Side-chain replacements in an antibody Fv designed against a PilZ domain-containing protein

The target is a bacterial PilZ domain-containing protein with the sequence: MTTDDIDRRKKLRVDFKTTIFLKTDLSEIHIEGNSKDLSLKGMFIHTREETAIGTKCRIEVNLTGMTEPLSLHMQGKIVRKDLNGIAVEFDSMDLDSYTHLKNLVRYNTADPDDVQ

The starting Fv has a heavy chain (HC) and a light chain (LC), each numbered sequentially: VH: QVQLQQSDAELVKPGASVKISCKASGYTFTSYAMHWAKQKPEQGLEWIGYIFPKIGFTKYNEKFKGKATLTADKSSSTAYMQLNSLTSEDSAVYFCKRLFPGHWGQGTTLTVSS VL: DIQMTQSPASLSVSVGETVTITCRASENIDNYLAWYQQKQGKSPQLLVYAASKLADGVPSRFSGSGSGTQYSLKINSLQSEDFGSYYCQHDLFTSQTFGGGTRLEIK

Structure prediction before any mutation:
Amino acid sequence: MTTDDIDRRKKLRVDFKTTIFLKTDLSEIHIEGNSKDLSLKGMFIHTREETAIGTKCRIEVNLTGMTEPLSLHMQGKIVRKDLNGIAVEFDSMDLDSYTHLKNLVRYNTADPDDVQ
Amino acid sequence: QVQLQQSDAELVKPGASVKISCKASGYTFTSYAMHWAKQKPEQGLEWIGYIFPKIGFTKYNEKFKGKATLTADKSSSTAYMQLNSLTSEDSAVYFCKRLFPGHWGQGTTLTVSS
Amino acid sequence: DIQMTQSPASLSVSVGETVTITCRASENIDNYLAWYQQKQGKSPQLLVYAASKLADGVPSRFSGSGSGTQYSLKINSLQSEDFGSYYCQHDLFTSQTFGGGTRLEIK
């Protein structure tokens, strides 16, 4: 495996920039994110905003690096926080959001070079 | 003290364009989406869209795509809405707002008259 | 889009009466509903968020209730300053739809 092969795999890996709107009863958080922080079960949000573990929330994720913007809508709760941000576990989403999220996650994990 | 100060009322002719401003103070402008709404007499309120000023991301109500264009100037903490190809149906009061805790500008009256 | 159907469109009542305004969503909005009061010539003011939680400074004679697709705003012992227009609005995500409004007038 050459240096050029490694560089082509890095160039083929495309992370979409996102905007994240996380809303609770008491607040909302607007932040930039990346599609690599999404999974079918949850996401990590890089914020220092004060939030309580267990808080119910609703999330809109917009993929901003695409020709046609794509919005994902999920509901969930905050399950962890650390110095870098918060983790949200999803408990529901509409069919369109699930379908798009599933395809996005398959895309990121089906890359032949990710075996490494 | 969050304040949203909108530009003055406009009287314009059909076919023209107008640009309404919303100057924000009392919070970090780039950290919150700015929403816009339209209110016609006896027709209630309609959501137009929002802008996330930090990166200029916009989302529109489909009804207003092509009619409204949202922009923001981070250096002046000012959001703008341009309305194009004006008709009498565009005569309304237009509000800028933050979603929660429900801060609204004072409104800008637009009158489109021949 | 989620449609919001608000009723009644107008209501003529006396000070001291109790008023109920209703709002129906075309699909479940999971209690993500706000109520606004608007005085003539003014911008809307938040009364209730999350279907039942009073905004700061709102008198306790106002109350919101409901779940799923059916929601209500109740005003007990109406005061003279309560006359004006009332709107419901869903805020499940970033898109918004308002109800058609209710004009509350002095009888």

All structures and outcomes described here are computed predictions, and none has been checked by experiment.

The first variant carries LC Tyr32Trp, in CDR-L1, where the tyrosine rests against target Arg58. The replacement is expected to hurt badly, and the starting design remains the incumbent, meaning the best design so far. The variant cannot be placed reliably on the target. Tryptophan is larger than tyrosine and lacks its hydroxyl, but the original contact does not explain so large an effect.

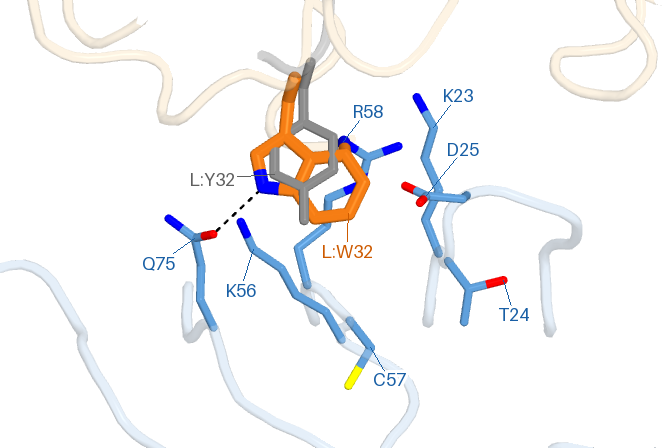
LC Tyr32Trp is shown near target Asp25, Lys56, Arg58 and Gln75, with the old side chain in gray, the new one in orange and target residues in blue. Throughout, dashed lines are the polar contacts of just the one model drawn; the text follows the consensus of the predictions, so the two can differ.

LC Asp91Leu alters a CDR-L3 residue that forms a salt bridge with target Arg58 and backbone hydrogen bonds with target Lys23 and Arg58. This too is expected to hurt severely, and no dependable binding mode emerges. Leucine is similar in shape to aspartate but nonpolar, so it probably leaves this basic patch of the target without a needed partner.

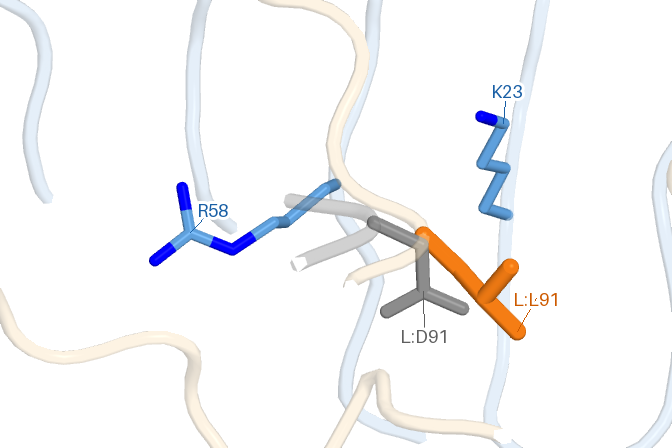
LC Asp91Leu is shown with target Lys23 and Arg58.

The next variant combines HC Ala33Gln, HC Phe52Tyr and LC Phe93Leu. The alanine touches target Phe21 and makes a backbone hydrogen bond with target His30, while HC Phe52 covers target Thr19, Phe21 and His30. LC Phe93 lies against target Arg58, Ile59, His73 and Met74, with a backbone hydrogen bond to target Lys23. Together the replacements are expected to hurt greatly. The modelled complex is uncertain, and although several packing contacts may be disturbed, no single replacement can be blamed.

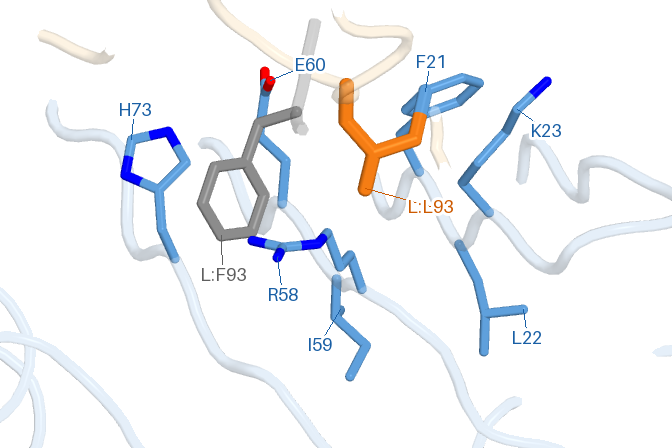
LC Phe93Leu is shown among target Lys23, Arg58, Ile59 and His73.

LC Asp30Gln is paired with LC Leu92Met. The aspartate hydrogen-bonds to target Gln75, and the leucine only grazes target Lys23, Arg58 and Gln75. The pair is expected to make little difference and is not retained. The glutamine preserves the bond to target Gln75, and the methionine adds a backbone hydrogen bond to target Arg58. A negative charge at LC position 30 thus appears dispensable in this setting.

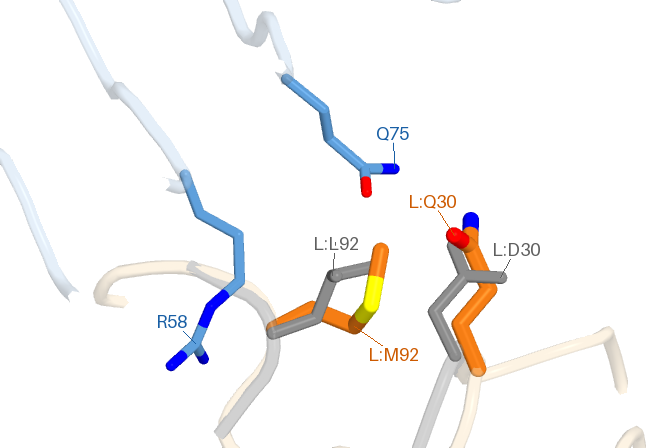
LC Leu92Met and LC Asp30Gln are shown with target Arg58 and Gln75.

In CDR-H3, HC Phe100Lys replaces a residue that leans on Leu26 in a target loop and forms a backbone hydrogen bond with target Glu28. Lysine is expected to hurt substantially, leaving no trustworthy arrangement of the complex. A flexible, charged side chain is probably a poor neighbor for the target leucine, even with acidic residues nearby.

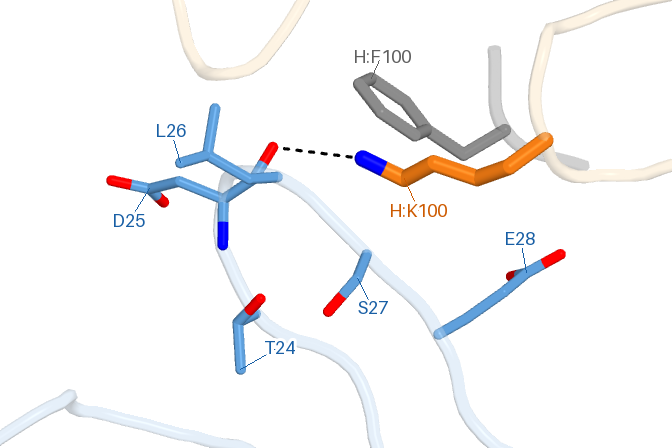
HC Phe100Lys is shown beside target residues Thr24 through Glu28.

HC Lys59Gln and HC Leu99Thr come next. The lysine forms a salt bridge with target Glu60, and the leucine contacts target Lys23 and Glu28. The combination is expected to hurt badly, and its position on the target is unresolved. Loss of the charge pair, reduced nonpolar contact or both could be responsible.

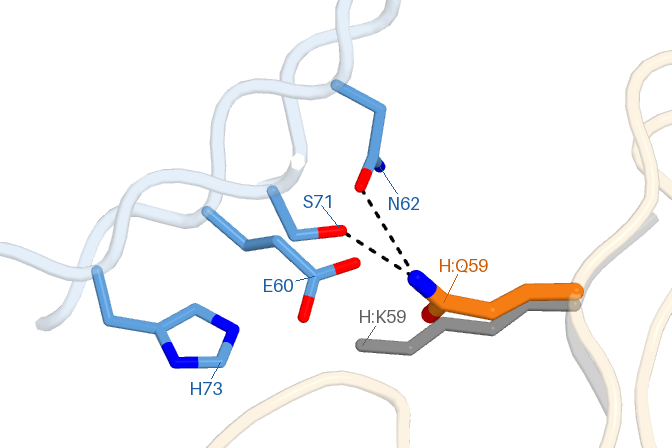
HC Lys59Gln is shown with target Glu60, Asn62, Ser71 and His73.

HC Tyr32Thr and HC Phe57Thr exchange two aromatic residues for threonine. The tyrosine lightly brushes target Glu28 and His30, whereas the phenylalanine lies across target Thr19, Asn62 and Thr64. These replacements are expected to hurt severely, with no reliable complex predicted. A short side chain may fail to reach the strand surface that a ring covers, though the two effects cannot be separated.

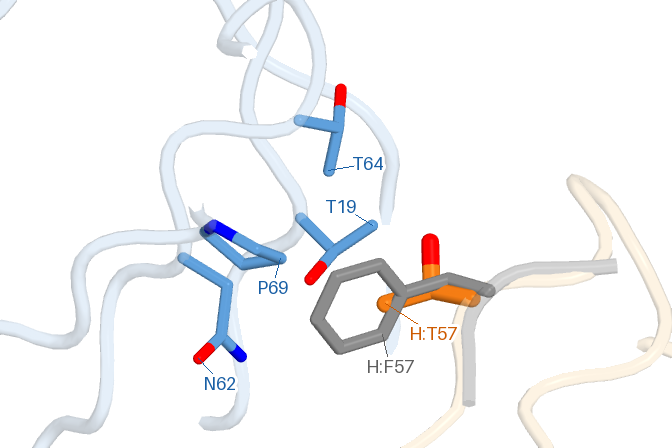
HC Phe57Thr, overlaid on the incumbent's pose, is shown with target Thr19, Asn62, Thr64 and Pro69.

HC Tyr50His and HC Lys59Arg both change CDR-H2 partners of target Glu60. The tyrosine hydrogen-bonds to target Glu60 and Asn62 and touches target Phe21, while the lysine supplies a salt bridge. Although a ring and a positive charge are preserved, the pair is expected to hurt greatly. No binding mode is well defined, perhaps because the bonds around target Glu60 depend on side-chain reach and geometry.

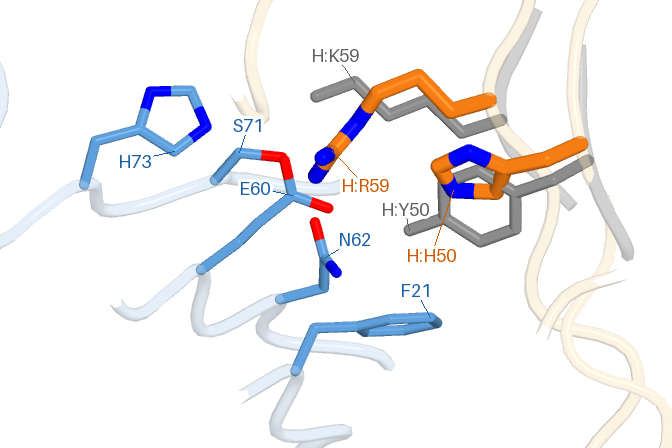
HC Lys59Arg and HC Tyr50His, overlaid on the incumbent's pose, are shown with target Phe21, Glu60, Asn62, Ser71 and His73.

Still on the starting design, the next variant carries HC Ala33Arg, HC Ile55Thr and LC Ser95Pro. The alanine contacts target Phe21 and His30, the isoleucine rests on target Thr19 and Glu32, and the serine has no consistent target contact. This set is expected to help, and all three replacements enter the incumbent.

HC Arg33 keeps the contact with target Phe21 and forms salt bridges with target Glu28 and Glu60, despite lying near the positive charge of target Lys23. HC Thr55 scarcely reaches target Glu32, and LC Pro95 makes no stable contact. Elsewhere, HC Tyr50 settles against target Glu60, HC Lys59 hydrogen-bonds to target His73, and LC Asp30 pairs with target Lys56. LC Asp91 and LC Phe93 lose their backbone bonds to target Lys23, and LC Phe93 leaves target Ile59. Bridging two glutamates is a plausible source of the gain, but the arginine is not tested alone.

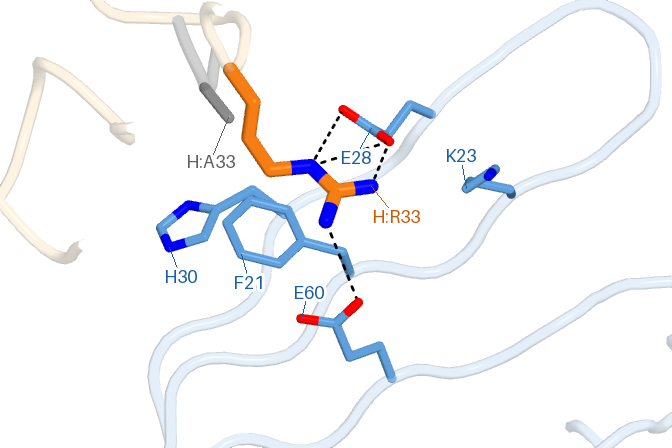
HC Ala33Arg is shown with target Phe21, Lys23, Glu28, His30 and Glu60.

HC Tyr50His is then made by itself. In the new incumbent, the tyrosine lies against target Phe21 and Glu60 and hydrogen-bonds to target Glu60 and Asn62. Histidine is expected to hurt badly, and the Fv again has no dependable placement. The shorter ring probably cannot reproduce both the packing and the hydroxyl's bonds, which may also account for the earlier result with HC Lys59Arg.

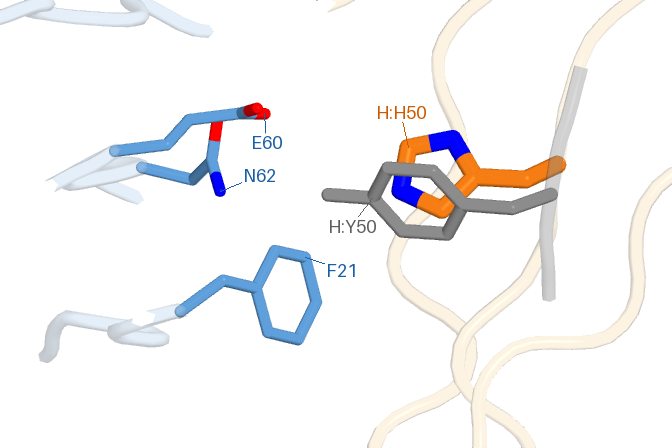
HC Tyr50His is shown with target Phe21, Glu60 and Asn62.

LC Tyr32Trp is next applied to this incumbent, in which the tyrosine still contacts target Arg58. Here it is expected to help, and it is carried forward. The indole spreads over target Thr24, Asp25, Lys56, Cys57 and Arg58 and hydrogen-bonds to target Gln75. LC Asp91 regains its backbone bond to target Lys23 while losing a salt bridge to it. The pairing of LC Asp30 with target Lys56 also goes, as does the contact of LC Phe93 with target Arg58. Broader coverage probably supplies the benefit. Since the same replacement is strongly disfavored in the starting design, the three intervening changes may seat the Fv in a way that accommodates the larger ring.

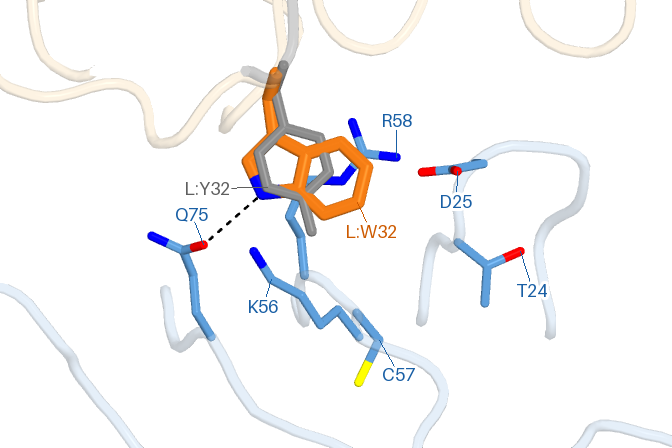
LC Tyr32Trp is shown with target Thr24, Asp25, Lys56, Cys57, Arg58 and Gln75.

LC Asp91Asn puts an amide in place of the aspartate, which has a salt bridge to target Arg58 and backbone bonds to target Lys23 and Arg58. The change is expected to hurt, so the aspartate stays. Asparagine retains only the backbone bond to target Arg58. Among other shifts, LC Asp30 trades its bond to target Gln75 for bonds to target Lys56, and LC Trp32 loses contact with target Asp25. Taken with the leucine variant, this suggests that the negative charge matters and that polarity alone is an incomplete substitute.

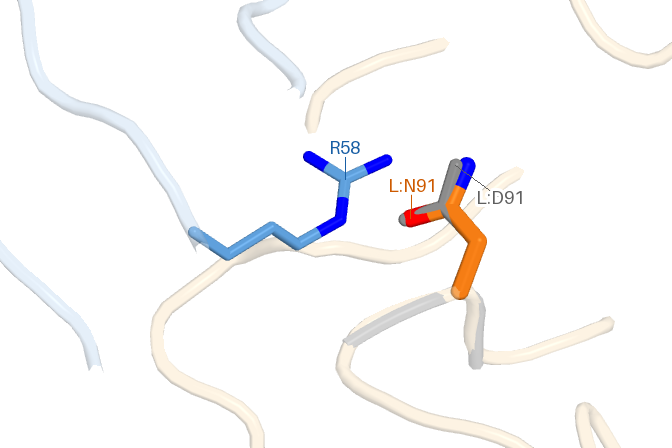
LC Asp91Asn is shown with target Arg58.

HC Arg33Tyr replaces the arginine that touches target Phe21 and bridges target Glu28 and Glu60, close to target Lys23. Tyrosine is expected to hurt severely, and no reliable complex results. A rigid, neutral ring cannot form the salt bridges, which supports the inference that they outweigh any repulsion from the target lysine.

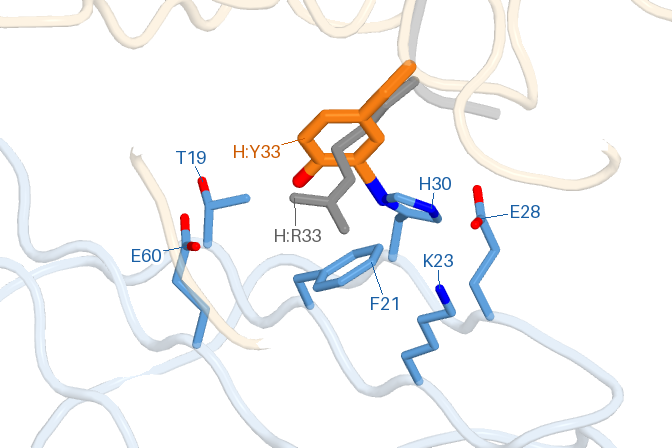
HC Arg33Tyr is shown among target Phe21, Lys23, Glu28 and Glu60.

Another variant combines HC Phe52Asp, HC Phe57Leu and HC Leu99Asn. At this stage HC Phe52 covers target Phe21 and His30, HC Phe57 covers target Asn62 and Thr64, and HC Leu99 only skims target Lys23. The set is expected to hurt greatly, leaving the binding mode undetermined. Removing both aromatic faces from the target strands is a likely cause, although the individual contributions are unknown.

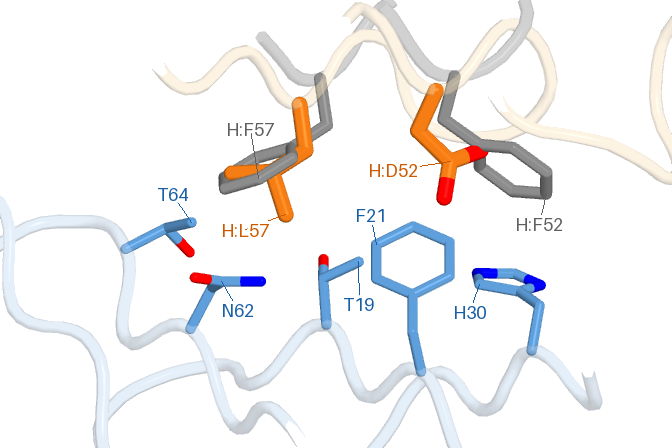
HC Phe57Leu and HC Phe52Asp, overlaid on the incumbent's pose, are shown with target Thr19, Phe21, His30, Asn62 and Thr64.

HC Phe52Val is paired with LC Leu92Gln. The phenylalanine contacts target Phe21 and His30, and the leucine now rests against target Arg58 and Gln75. These changes are also expected to hurt badly, and the model gives no convincing placement. Valine may be too small to span the two target rings, but the loss of the leucine could equally contribute.

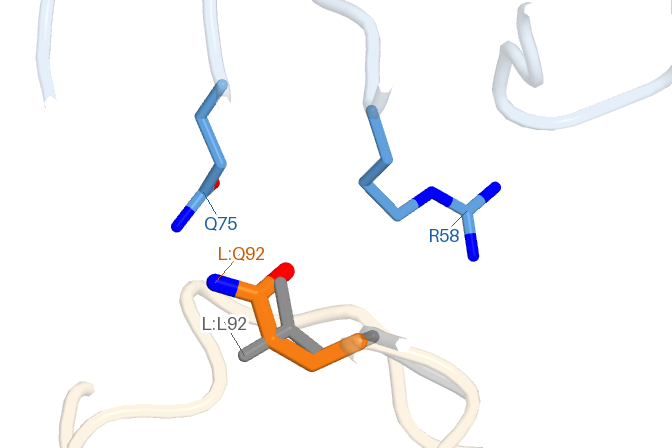
LC Leu92Gln, overlaid on the incumbent's pose, is shown with target Arg58 and Gln75.

HC Phe100Pro is combined with LC Gln96Tyr. The phenylalanine now contacts target Lys23 and the target stretch from Asp25 to Glu28, while the glutamine just reaches target Lys23. The pair is expected to help, and the variant becomes the incumbent. Proline keeps a smaller footprint on target Leu26, Ser27 and Glu28, and tyrosine hydrogen-bonds to target Lys23. Unlike the lysine tried earlier at HC position 100, proline offers a compact nonpolar surface and may stiffen the loop. Either replacement, or both, could provide the gain.

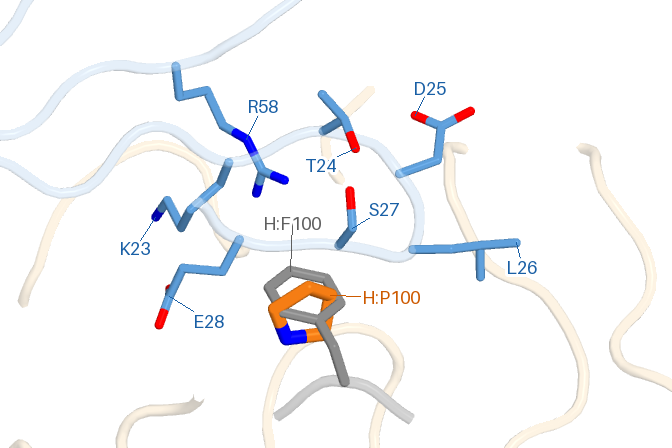
HC Phe100Pro is shown with target residues Lys23 through Glu28 and target Arg58.

HC Phe57Gln is made together with the reversion LC Tyr96Gln. The phenylalanine lies over target Thr19, Asn62 and Thr64, and the tyrosine bonds to target Lys23. The two are expected to hurt, and neither is kept. HC Gln57 makes only glancing contact with target Phe21 and Asn62, as does LC Gln96 with target Lys23. HC Lys54 gains contacts with target His30, but HC Tyr50 loses its packing against target Phe21, HC Lys59 its bond to target Ser71, and LC Asp91 its backbone bond to target Lys23. Both rings appear to engage the target more fully than glutamine, though their effects are not separated.

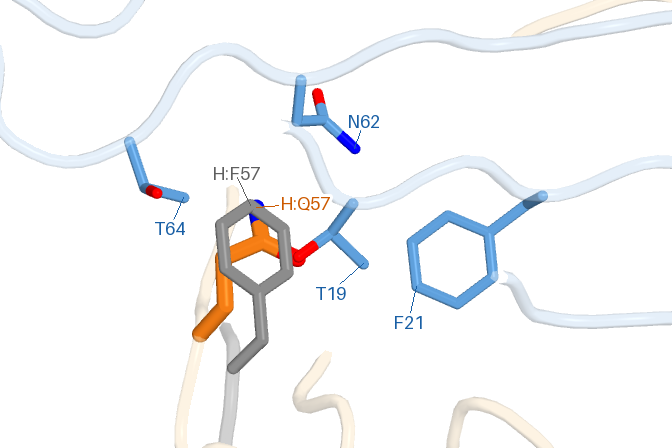
HC Phe57Gln is shown with target Thr19, Phe21, Asn62 and Thr64.

The best design overall carries HC Ala33Arg, HC Ile55Thr, HC Phe100Pro, LC Tyr32Trp, LC Ser95Pro and LC Gln96Tyr. Together these are expected to help greatly relative to the start, and the interface is modelled with confidence. Its sequence is: VH: QVQLQQSDAELVKPGASVKISCKASGYTFTSYRMHWAKQKPEQGLEWIGYIFPKTGFTKYNEKFKGKATLTADKSSSTAYMQLNSLTSEDSAVYFCKRLPPGHWGQGTTLTVSS VL: DIQMTQSPASLSVSVGETVTITCRASENIDNWLAWYQQKQGKSPQLLVYAASKLADGVPSRFSGSGSGTQYSLKINSLQSEDFGSYYCQHDLFTPYTFGGGTRLEIK

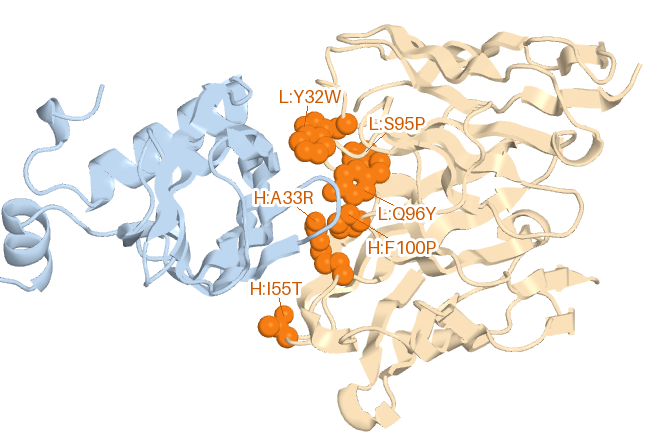
The whole final complex is shown with the target in pale blue, the Fv in pale orange and side chains that differ from the start as orange spheres.

Against this target, the predictions favor complementary charges surrounded by aromatic packing. The clearest charge preferences are HC Arg33, between target Glu28 and Glu60, and LC Asp91, against target Arg58. HC Tyr50 supplies both a ring for target Phe21 and a hydroxyl for target Glu60 and Asn62. LC Trp32 is favored around target Lys56 and Arg58, but only once HC Arg33, HC Thr55 and LC Pro95 are present.

On the less direct evidence of combined replacements, the predictions also favor phenylalanine at HC positions 52 and 57 over the target strands, HC Lys59 beside target Glu60, a nonpolar residue such as HC Pro100 against target Leu26, and LC Tyr96 within hydrogen-bonding reach of target Lys23. They disfavor neutralizing HC Arg33 or LC Asp91, shrinking the aromatic residues of CDR-H2, and placing lysine at HC position 100.